Designing a minibinder for an Rrf2 family regulator

The surface this binder covers is a patchwork of helix, strand and loop, with charged and hydrophobic side chains lying next to a glycine-rich turn. It belongs to an Rrf2 family transcriptional regulator from Anaerostipes.

The target sequence: MLISRETDYALRILRALSDGEKRSIEEICSLEATPKQFAYRIIKKLEKAGWIIIMRGAEGGCRLTADLHDVSLYDLIHGLGSDFCINACFQEGYECTRASVCEDPCHIKKGLIRVQESLEKELKDVNLHSLIFGTQD

The starting design, a helical minibinder of 84 residues: SEERRAGVKDGIGFAFYDAAEEYGVEDVYDEQFERLERLMKRYSLRESLERLRERAEREGREKLVEAYDEVLEEAERIYEEAAQ

Folding the sequences together gives this model.
């Protein structure tokens, strides 16, 4: 799936924090119907990316620190440690079954490069605020 | 207080995930988390973790045992901080 379950839950978590309020993991998971084990994993990744802060101790919780207008969907996918490729040819370490018989750039791969780049451009052009709230309205 | 209890739960949840990552047992993290939650319906957190550790030890899963030892240590620190 191009948008993973992890990316989908990350968007939900960021939505739950979008009002700037401090929230516990329990609150976030209740608001967004997110399994707790996914939430702990994803929130650690969002903190590592610098988009939320995890406050420690008895007064703990999570709070959004990023402006979601400045974070693209592309940034989110890669910040979670994912990448996406429309075809196996673009994956690191891929060995094409026809490599021994093809010297010139594959016309199929060449055509798919343009599709891959177009998708990446679209993902970079979508900020998370617009995605979550539909801000044209 | 409710906020204090929530902060403690958050800390333990993060410790559980961190240990799974550190000791390379992420492949069983979801299953172990579900087991922990079921045990906590009947036992304290400490008793629940000890039961899971003992099971891992009986099954010869040394990295998982190490992960549970780390979680038990961190849980004690978190409870001590919360008691201040």
């Amino acid at each position: 799936m191009l948008i993973s379950r992890e990316t989908d839950y990350a968007l939900r978590i960021l939505r739950a924090l979008s009002d700037g309020e401090k929230r516990s993991i329990e609150e976030i998971c209740s608001l967004e119907a997110t399994p707790k084990q996914f939430a702990y994993r994803i929130i650690k990744k969002l903190e590592k990316a610098g988009w939320i802060i995890i406050m420690r101790g008895a007064e703990g919780g999570c709070r959004l620190t990023a402006d979601l207008h400045d974070v693209s969907l592309y940034d989110l996918i890669h910040g979670l440690g994912s990448d996406f490729c429309i075809n196996a040819c673009f994956q690191e370490g891929y060995e094409c079954t026809r490599a021994s018989v093809c010297e010139d750039p594959c016309h199929i791969k060449k055509g798919l490069i343009r599709v891959q780049e177009s998708l990446e451009k679209e993902l970079k052009d979508v900020n998370l605020h617009s995605l979550i709230f539909g801000t044209q309205d | 207080s409710e906020e204090r209890r929530a902060g403690v739960k958050d800390g333990i949840g993060f410790a559980f995930y961190d240990a799974a990552e550190e000791y390379g047992v992420e492949d069983v993290y979801d299953e172990q988390f579900e087991r922990l939650e079921r045990l906590m319906k009947r036992y304290s957190l400490r008793e629940s973790l000890e039961r899971l550790r003992e099971r891992a030890e009986r099954e010869g899963r040394e990295k998982l045992v190490e992960a549970y030892d780390e979680v038990l240590e961190e849980a004690e620190r978190i409870y001590e901080e919360a008691a201040q």

Every structure and outcome here is computed rather than measured, with each effect judged by comparing modelled interfaces. The starting design has no reliably predicted position on the target, and each variant is built from, and compared with, the best design so far.

What does D18Q, in the binder's first helix, do? Result: predicted binding stays about the same. The neutral glutamine hydrogen-bonds to target K44 and rests against it. The starting design offers no trustworthy contacts for comparison, so what the aspartate does there is unknown. D18 stays.

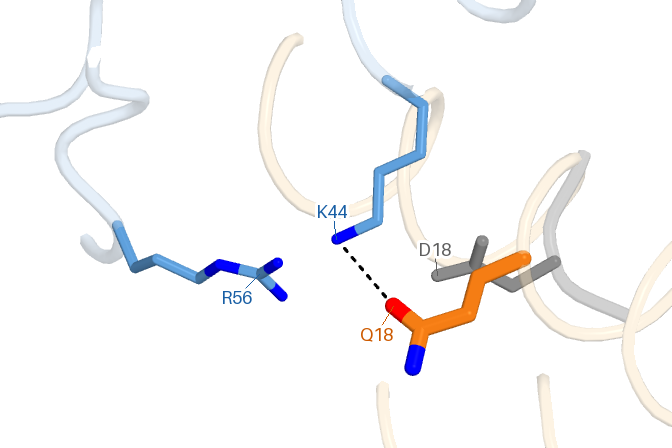
D18Q beside target K44 and R56, with the old side chain in gray, the new one in orange and target residues in blue. Only one of the repeated predictions is pictured each time, with dashes for its possible hydrogen bonds; a bond that most other predictions lack is treated as absent in the text.

What about Y29L, in the second helix? Result: the swap is predicted to improve binding greatly. The binder now takes up a definite position, yet L29 makes no lasting contact with the target, so direct contacts do not explain the gain. Trading a bulky aromatic ring for leucine may change how the binder's helices settle together. This variant becomes the best design so far.

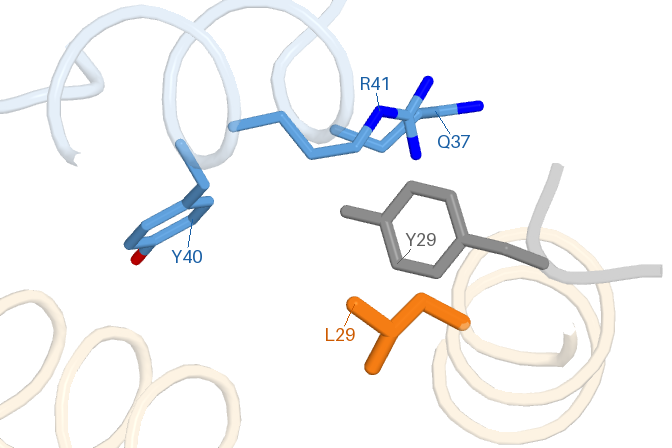
Y29L, shown with target Q37, Y40 and R41.

Does Y17F, which removes a hydroxyl from the first helix, make a difference? Result: binding is predicted to be essentially unchanged. The tyrosine lies against target Y40, R41 and K44, and phenylalanine keeps those neighbors while adding Q37. The ring seems to do the work, with little help from the hydroxyl. The swap is not kept.

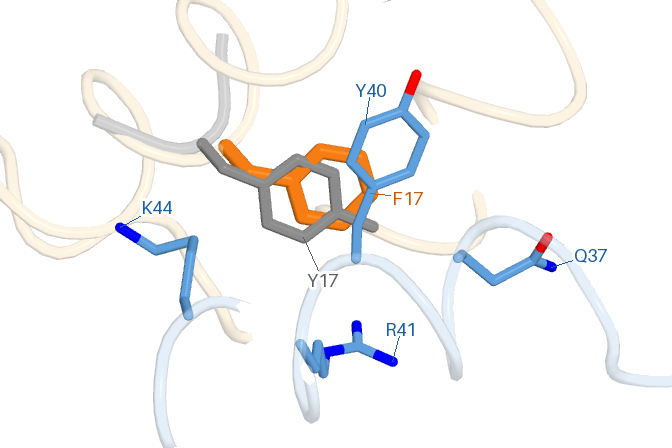
Y17F among target Q37, Y40, R41 and K44.

How does F14L, one turn earlier on that helix, fare? Result: it is predicted to impair binding severely. Binder F14 nestles among target I25, Y40, I43, K44 and I54, a largely hydrophobic patch. With leucine there, the binder can no longer be placed with confidence. Leucine is hydrophobic too, so the patch probably needs the size and flat shape of the ring. F14 stays.

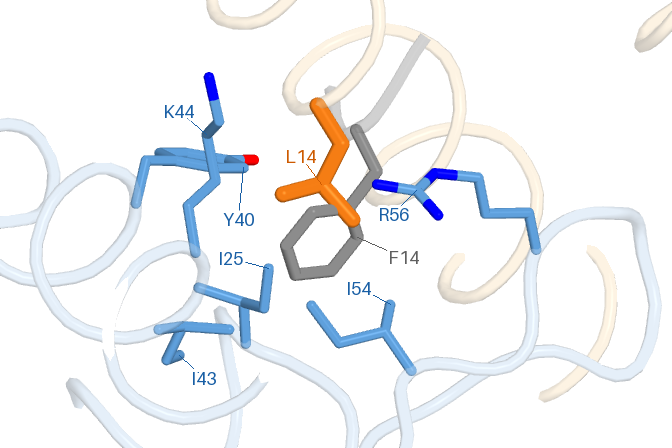
F14L surrounded by target I25, Y40, I43, K44, I54 and R56.

What happens with D30Y, in the second helix? Result: predicted binding diminishes sharply. The aspartate forms a salt bridge with target R41, and the tyrosine variant finds no dependable position. Losing the charge pair is a likely cause, though the added bulk could also matter. The design keeps D30.

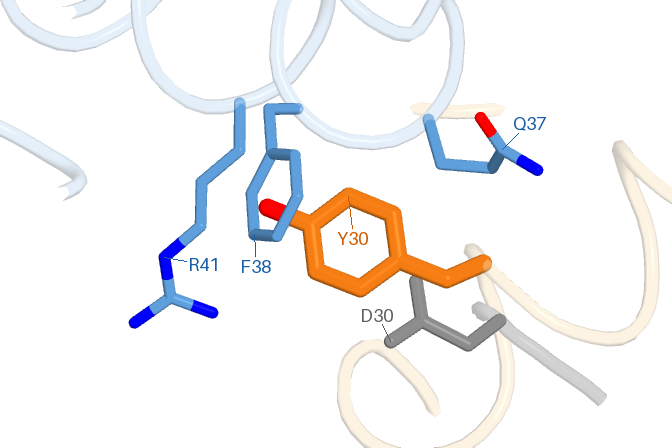
D30Y near target Q37, F38 and R41.

What comes of Y17F/E21D/F33D, spread over the first two helices? Result: the combination is predicted to impair binding. Binder F17 touches only target Y40, where the tyrosine also reaches R41 and K44. Binder E21 forms salt bridges with target K44 and K48, but the shorter aspartate holds only K44. At binder position 33, a ring lying on target Y40 gives way to a salt bridge with target K36.

Elsewhere, binder F14 trades target K44 for C62, and new hydrogen bonds reach target G61 and Q37. These gains apparently do not offset the lost packing and charge pairing, although no one swap can be blamed. None is kept.

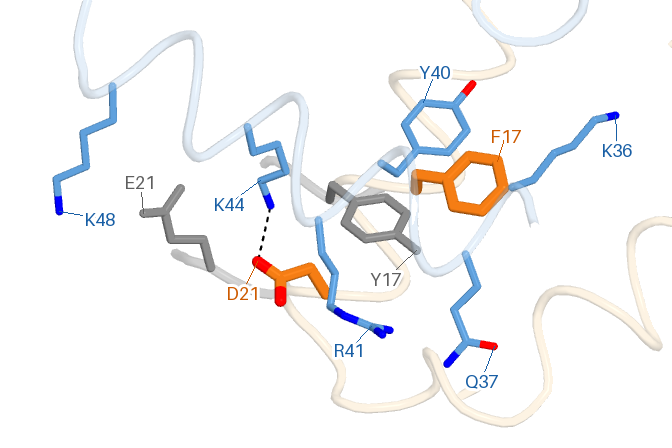
Y17F/E21D with target K36, Q37, Y40, R41, K44 and K48.

How does the first helix take D10S? Result: this swap is predicted to boost binding. The aspartate sits against target S24, I25, G60 and G61 and hydrogen-bonds to the backbone of I25. Serine keeps that bond, lets go of G61 and adds a hydrogen bond to target E26. Nearby, binder K9 meets target E26 and is no longer close to the like charge of target K36, while binder F14 exchanges target K44 for G61. A small, neutral hydroxyl plausibly suits a tight site beside a glutamate better than another negative charge does. S10 is carried forward.

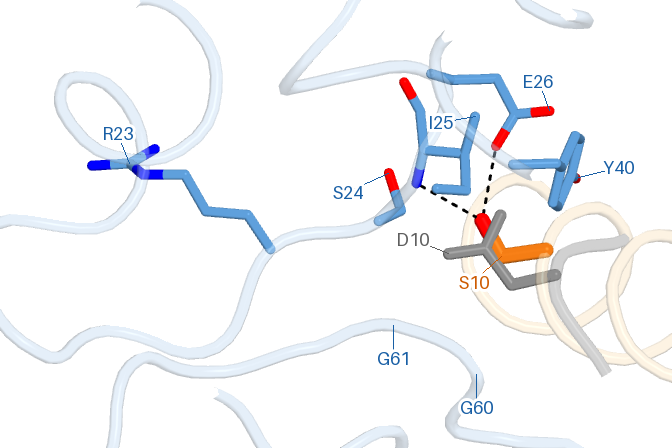
D10S beside target S24, I25, E26, G60 and G61.

What does R4Y/S10Y/E37K do across the first two helices? Result: it is predicted to diminish binding greatly. Beforehand, binder R4 only grazes target A58, and binder E37 only grazes target K36, while the serine is tucked against the target backbone. Afterwards no reliable complex emerges. Tyrosine may be too large for position 10, and the new lysine may repel target K36, but the effects cannot be separated. The variant is dropped.

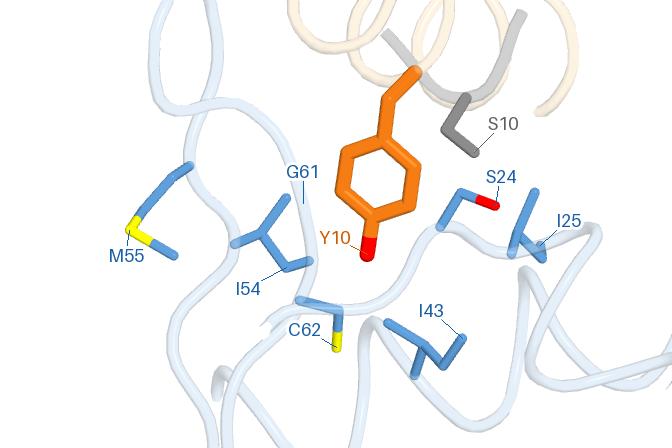
S10Y with target S24, I25, I43, I54, G61 and C62.

And G13N, which adds a side chain to the first helix? Result: a large loss of binding is predicted. The glycine just brushes target Y40. Asparagine gains a hydrogen bond to target E26, but binder S10 loses both its packing and its hydrogen bond at target I25, and binder Y17 loses target R41. The added atoms seem to nudge the helix out of place, so a new hydrogen bond can cost more than it brings. G13 stays.

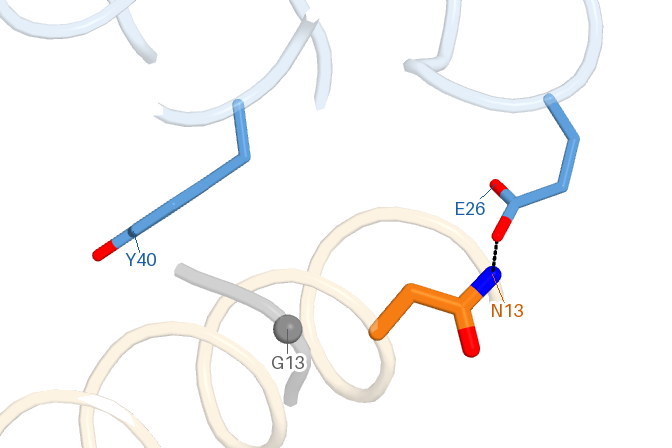
G13N next to target E26 and Y40.

How does S10M/G13Y/I78V, in the first and fourth helices, turn out? Result: these swaps are predicted to impair binding heavily. The binder loses its defined position. Large side chains replace the serine beside target I25 and the glycine beside target Y40, while the isoleucine resting on target G57 and A58 is shortened. Crowding along the first helix would fit the earlier variants, though the valine may contribute. All three swaps are discarded.

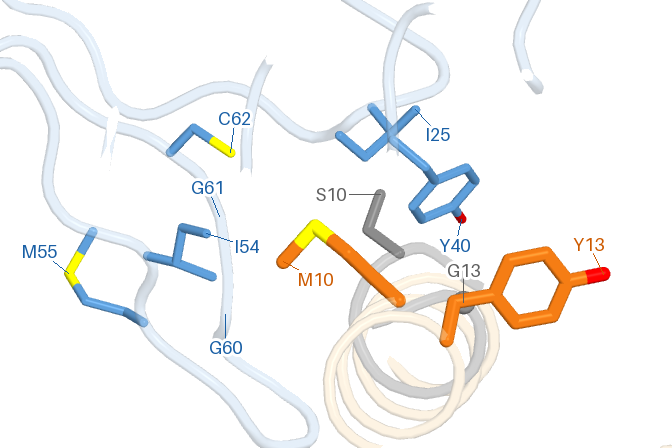
S10M/G13Y with target I25, Y40, I54, G60 and G61.

What does Y17F do now that the binder carries S10? Result: here it is predicted to improve binding. In the best design so far, the tyrosine touches only target Y40 and R41, whereas phenylalanine also reaches Q37 and K44. In the earlier single swap the tyrosine already had K44, so there may simply be more to gain now. A swap's value can depend on the rest of the sequence. F17 is carried forward.

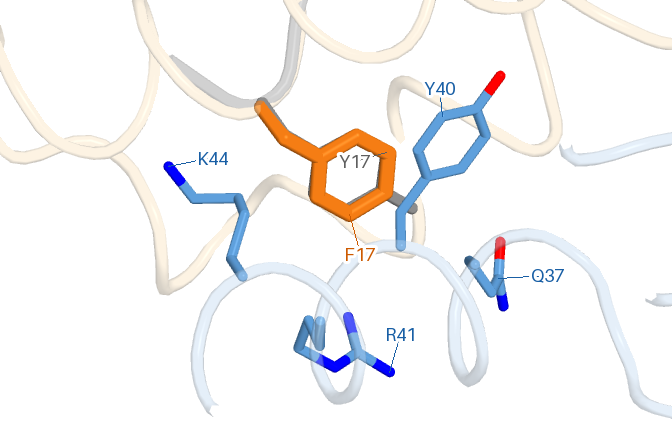
Y17F against target Q37, Y40, R41 and K44.

What is the effect of I78L, in the fourth helix? Result: it is predicted to diminish binding steeply. Isoleucine covers target G57 and A58, but leucine reaches only G57. Binder G7 also loses its backbone hydrogen bond with target G60, binder S10 parts from that same glycine, and binder F14 shifts from target G61 to K44 and C62. The two side chains differ only in branching, which suggests that precise shape helps seat this target loop against the binder. I78 stays.

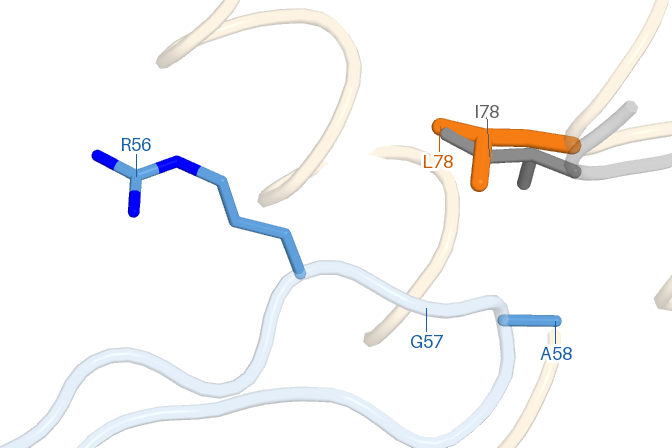
I78L alongside target R56, G57 and A58.

Does reversing a charge with E34R, in the second helix, matter? Result: predicted binding hardly moves. The glutamate makes only glancing contact with target Q37, and the arginine has no consistent partner. This position appears too peripheral for its charge to count for much. The swap is not kept.

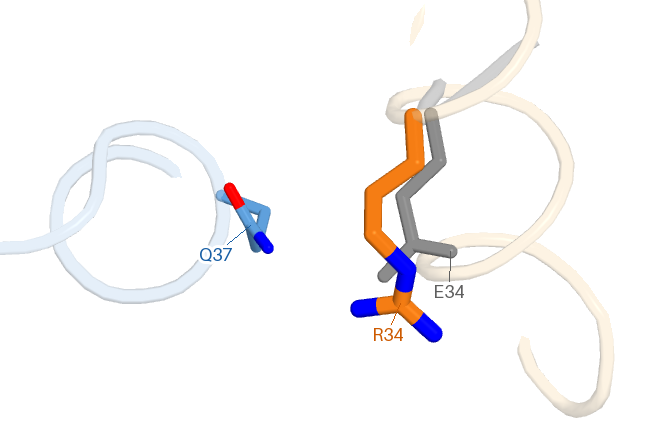
E34R near target Q37.

What about G7S/M40A/K63R, in the first, second and fourth helices? Result: together they are predicted to boost binding. Binder S7 preserves the glycine's backbone hydrogen bond with target G60, adds a hydrogen bond to target K22 and leans on target E59. Binder S10 gains contact with target S24, while binder V8 gives up a backbone hydrogen bond with target A58.

Binder positions 40 and 63 have no persistent target contact before or after. The serine is therefore the most visible change at the interface, but no variant isolates it, and the other swaps could act through the binder's fold. All three are carried forward.

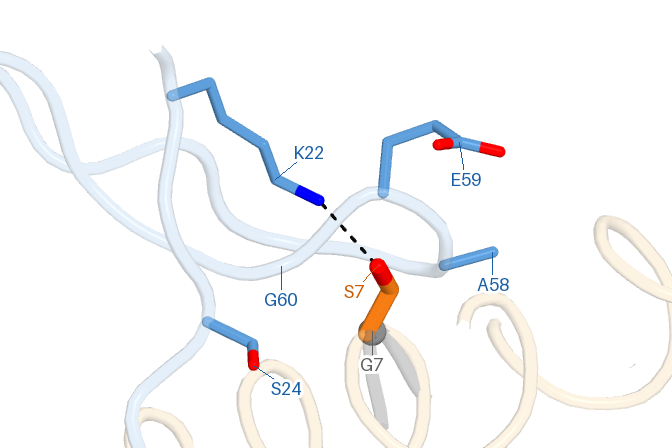
G7S with target K22, S24, A58, E59 and G60.

How does S7Y/S10Q/F17E, all in the first helix, fare? Result: binding is predicted to be badly impaired. No convincing placement remains. Larger residues replace the serines that bond to target K22 and the backbone of I25, and a charge replaces the ring lying across target Q37, Y40, R41 and K44. Crowding, lost aromatic packing or both could be responsible. The variant is set aside.

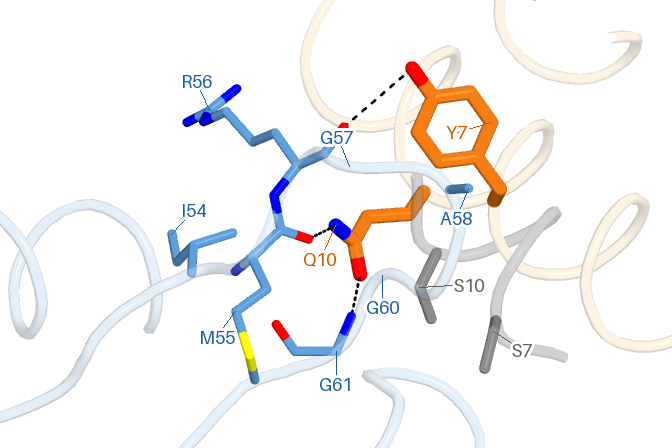
S7Y/S10Q with target I54, R56, G57, A58, G60 and G61.

What follows from E74F, in the fourth helix? Result: the swap is predicted to diminish binding greatly. The glutamate only skims target G57, whereas phenylalanine settles on target R56. Binder R4 gains a salt bridge with target E59, but binder S10 loses its packing against target I25, binder E81 leaves target A58, and binder K9 approaches the like charge of target K36. The new ring may gain its contact by shifting the rest of the interface. E74 stays.

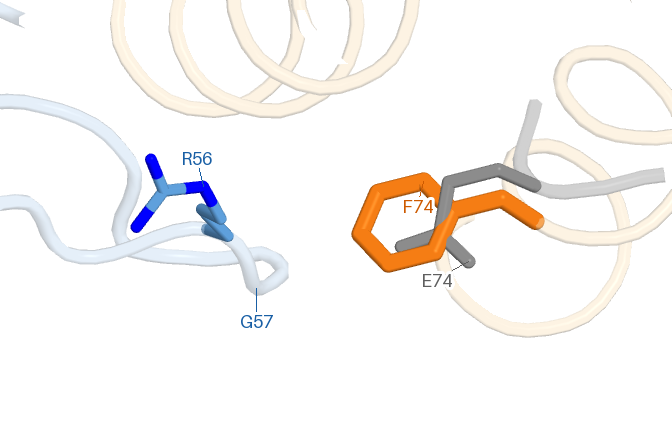
E74F beside target R56 and G57.

What does R5E/S7R/S10D do at the start of the first helix? Result: it is predicted to impair binding strongly. Binder position 5 has no stable target contact either way. Arginine at position 7 still touches target E59, but puts a positive charge near target K22 where serine offers a hydrogen bond. Binder D10 bonds to the backbone of target I25 and G61.

Meanwhile, binder A6 leaves target E26, and binder K9 loses its backbone hydrogen bond to target Y40 and nears target K36. Charge repulsion is a reasonable explanation, and the variant also undoes the earlier D10S, but each swap's share is unknown. None is kept.

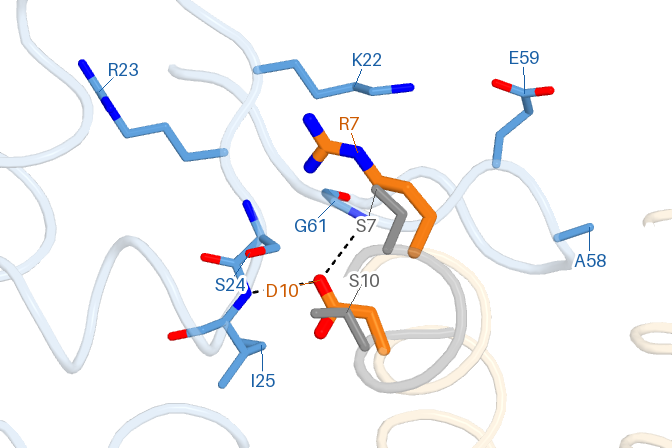
S7R/S10D with target K22, S24, I25, E59 and G61.

The best design overall carries G7S/D10S/Y17F/Y29L/M40A/K63R. It is predicted to bind far better than the starting design, and its interface is modelled with confidence.

Its sequence: SEERRASVKSGIGFAFFDAAEEYGVEDVLDEQFERLERLAKRYSLRESLERLRERAEREGRERLVEAYDEVLEEAERIYEEAAQ

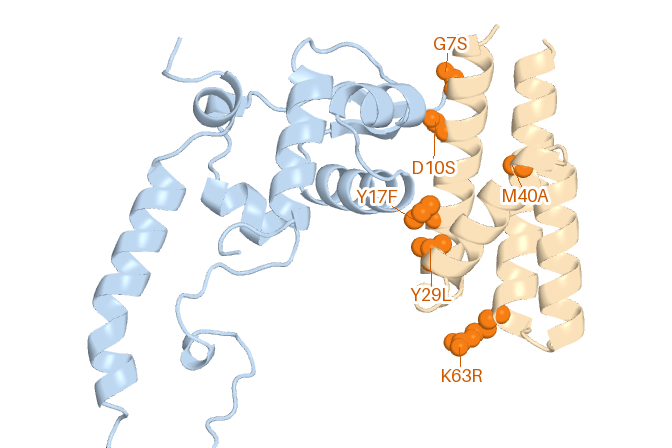
The whole final complex, with the target in pale blue, the binder in pale orange and the side chains that differ from the start as orange spheres.

For this target, the predictions favor an interface carried by the binder's first helix, with small residues followed by aromatic ones. Serines at binder positions 7 and 10 hydrogen-bond to target K22 and the backbone of G60 and I25, and glycine at position 13 appears to leave room for target Y40. Binder F14 fills the hydrophobic patch around target I25, I43 and I54, while binder F17 and the second helix's F33 lie against target Q37 and Y40.

Around that core, the predictions favor acidic side chains facing the target's basic ones: binder D18 with target K44 and R56, binder E21 with target K44 and K48, binder D30 with target R41, and binder E37 with target K36. Binder I78 fits the target loop at G57 and A58, with binder E81 alongside. Leucine is preferred over tyrosine at position 29, despite having no lasting target contact.

The swaps to avoid on the same evidence are leucine at binder position 14 or 78, asparagine at 13, tyrosine at 30 and phenylalanine at 74. Large side chains at 7 and 10, and positive charges next to the target's lysines, also look unfavorable, though those warnings come mainly from variants with several swaps at once.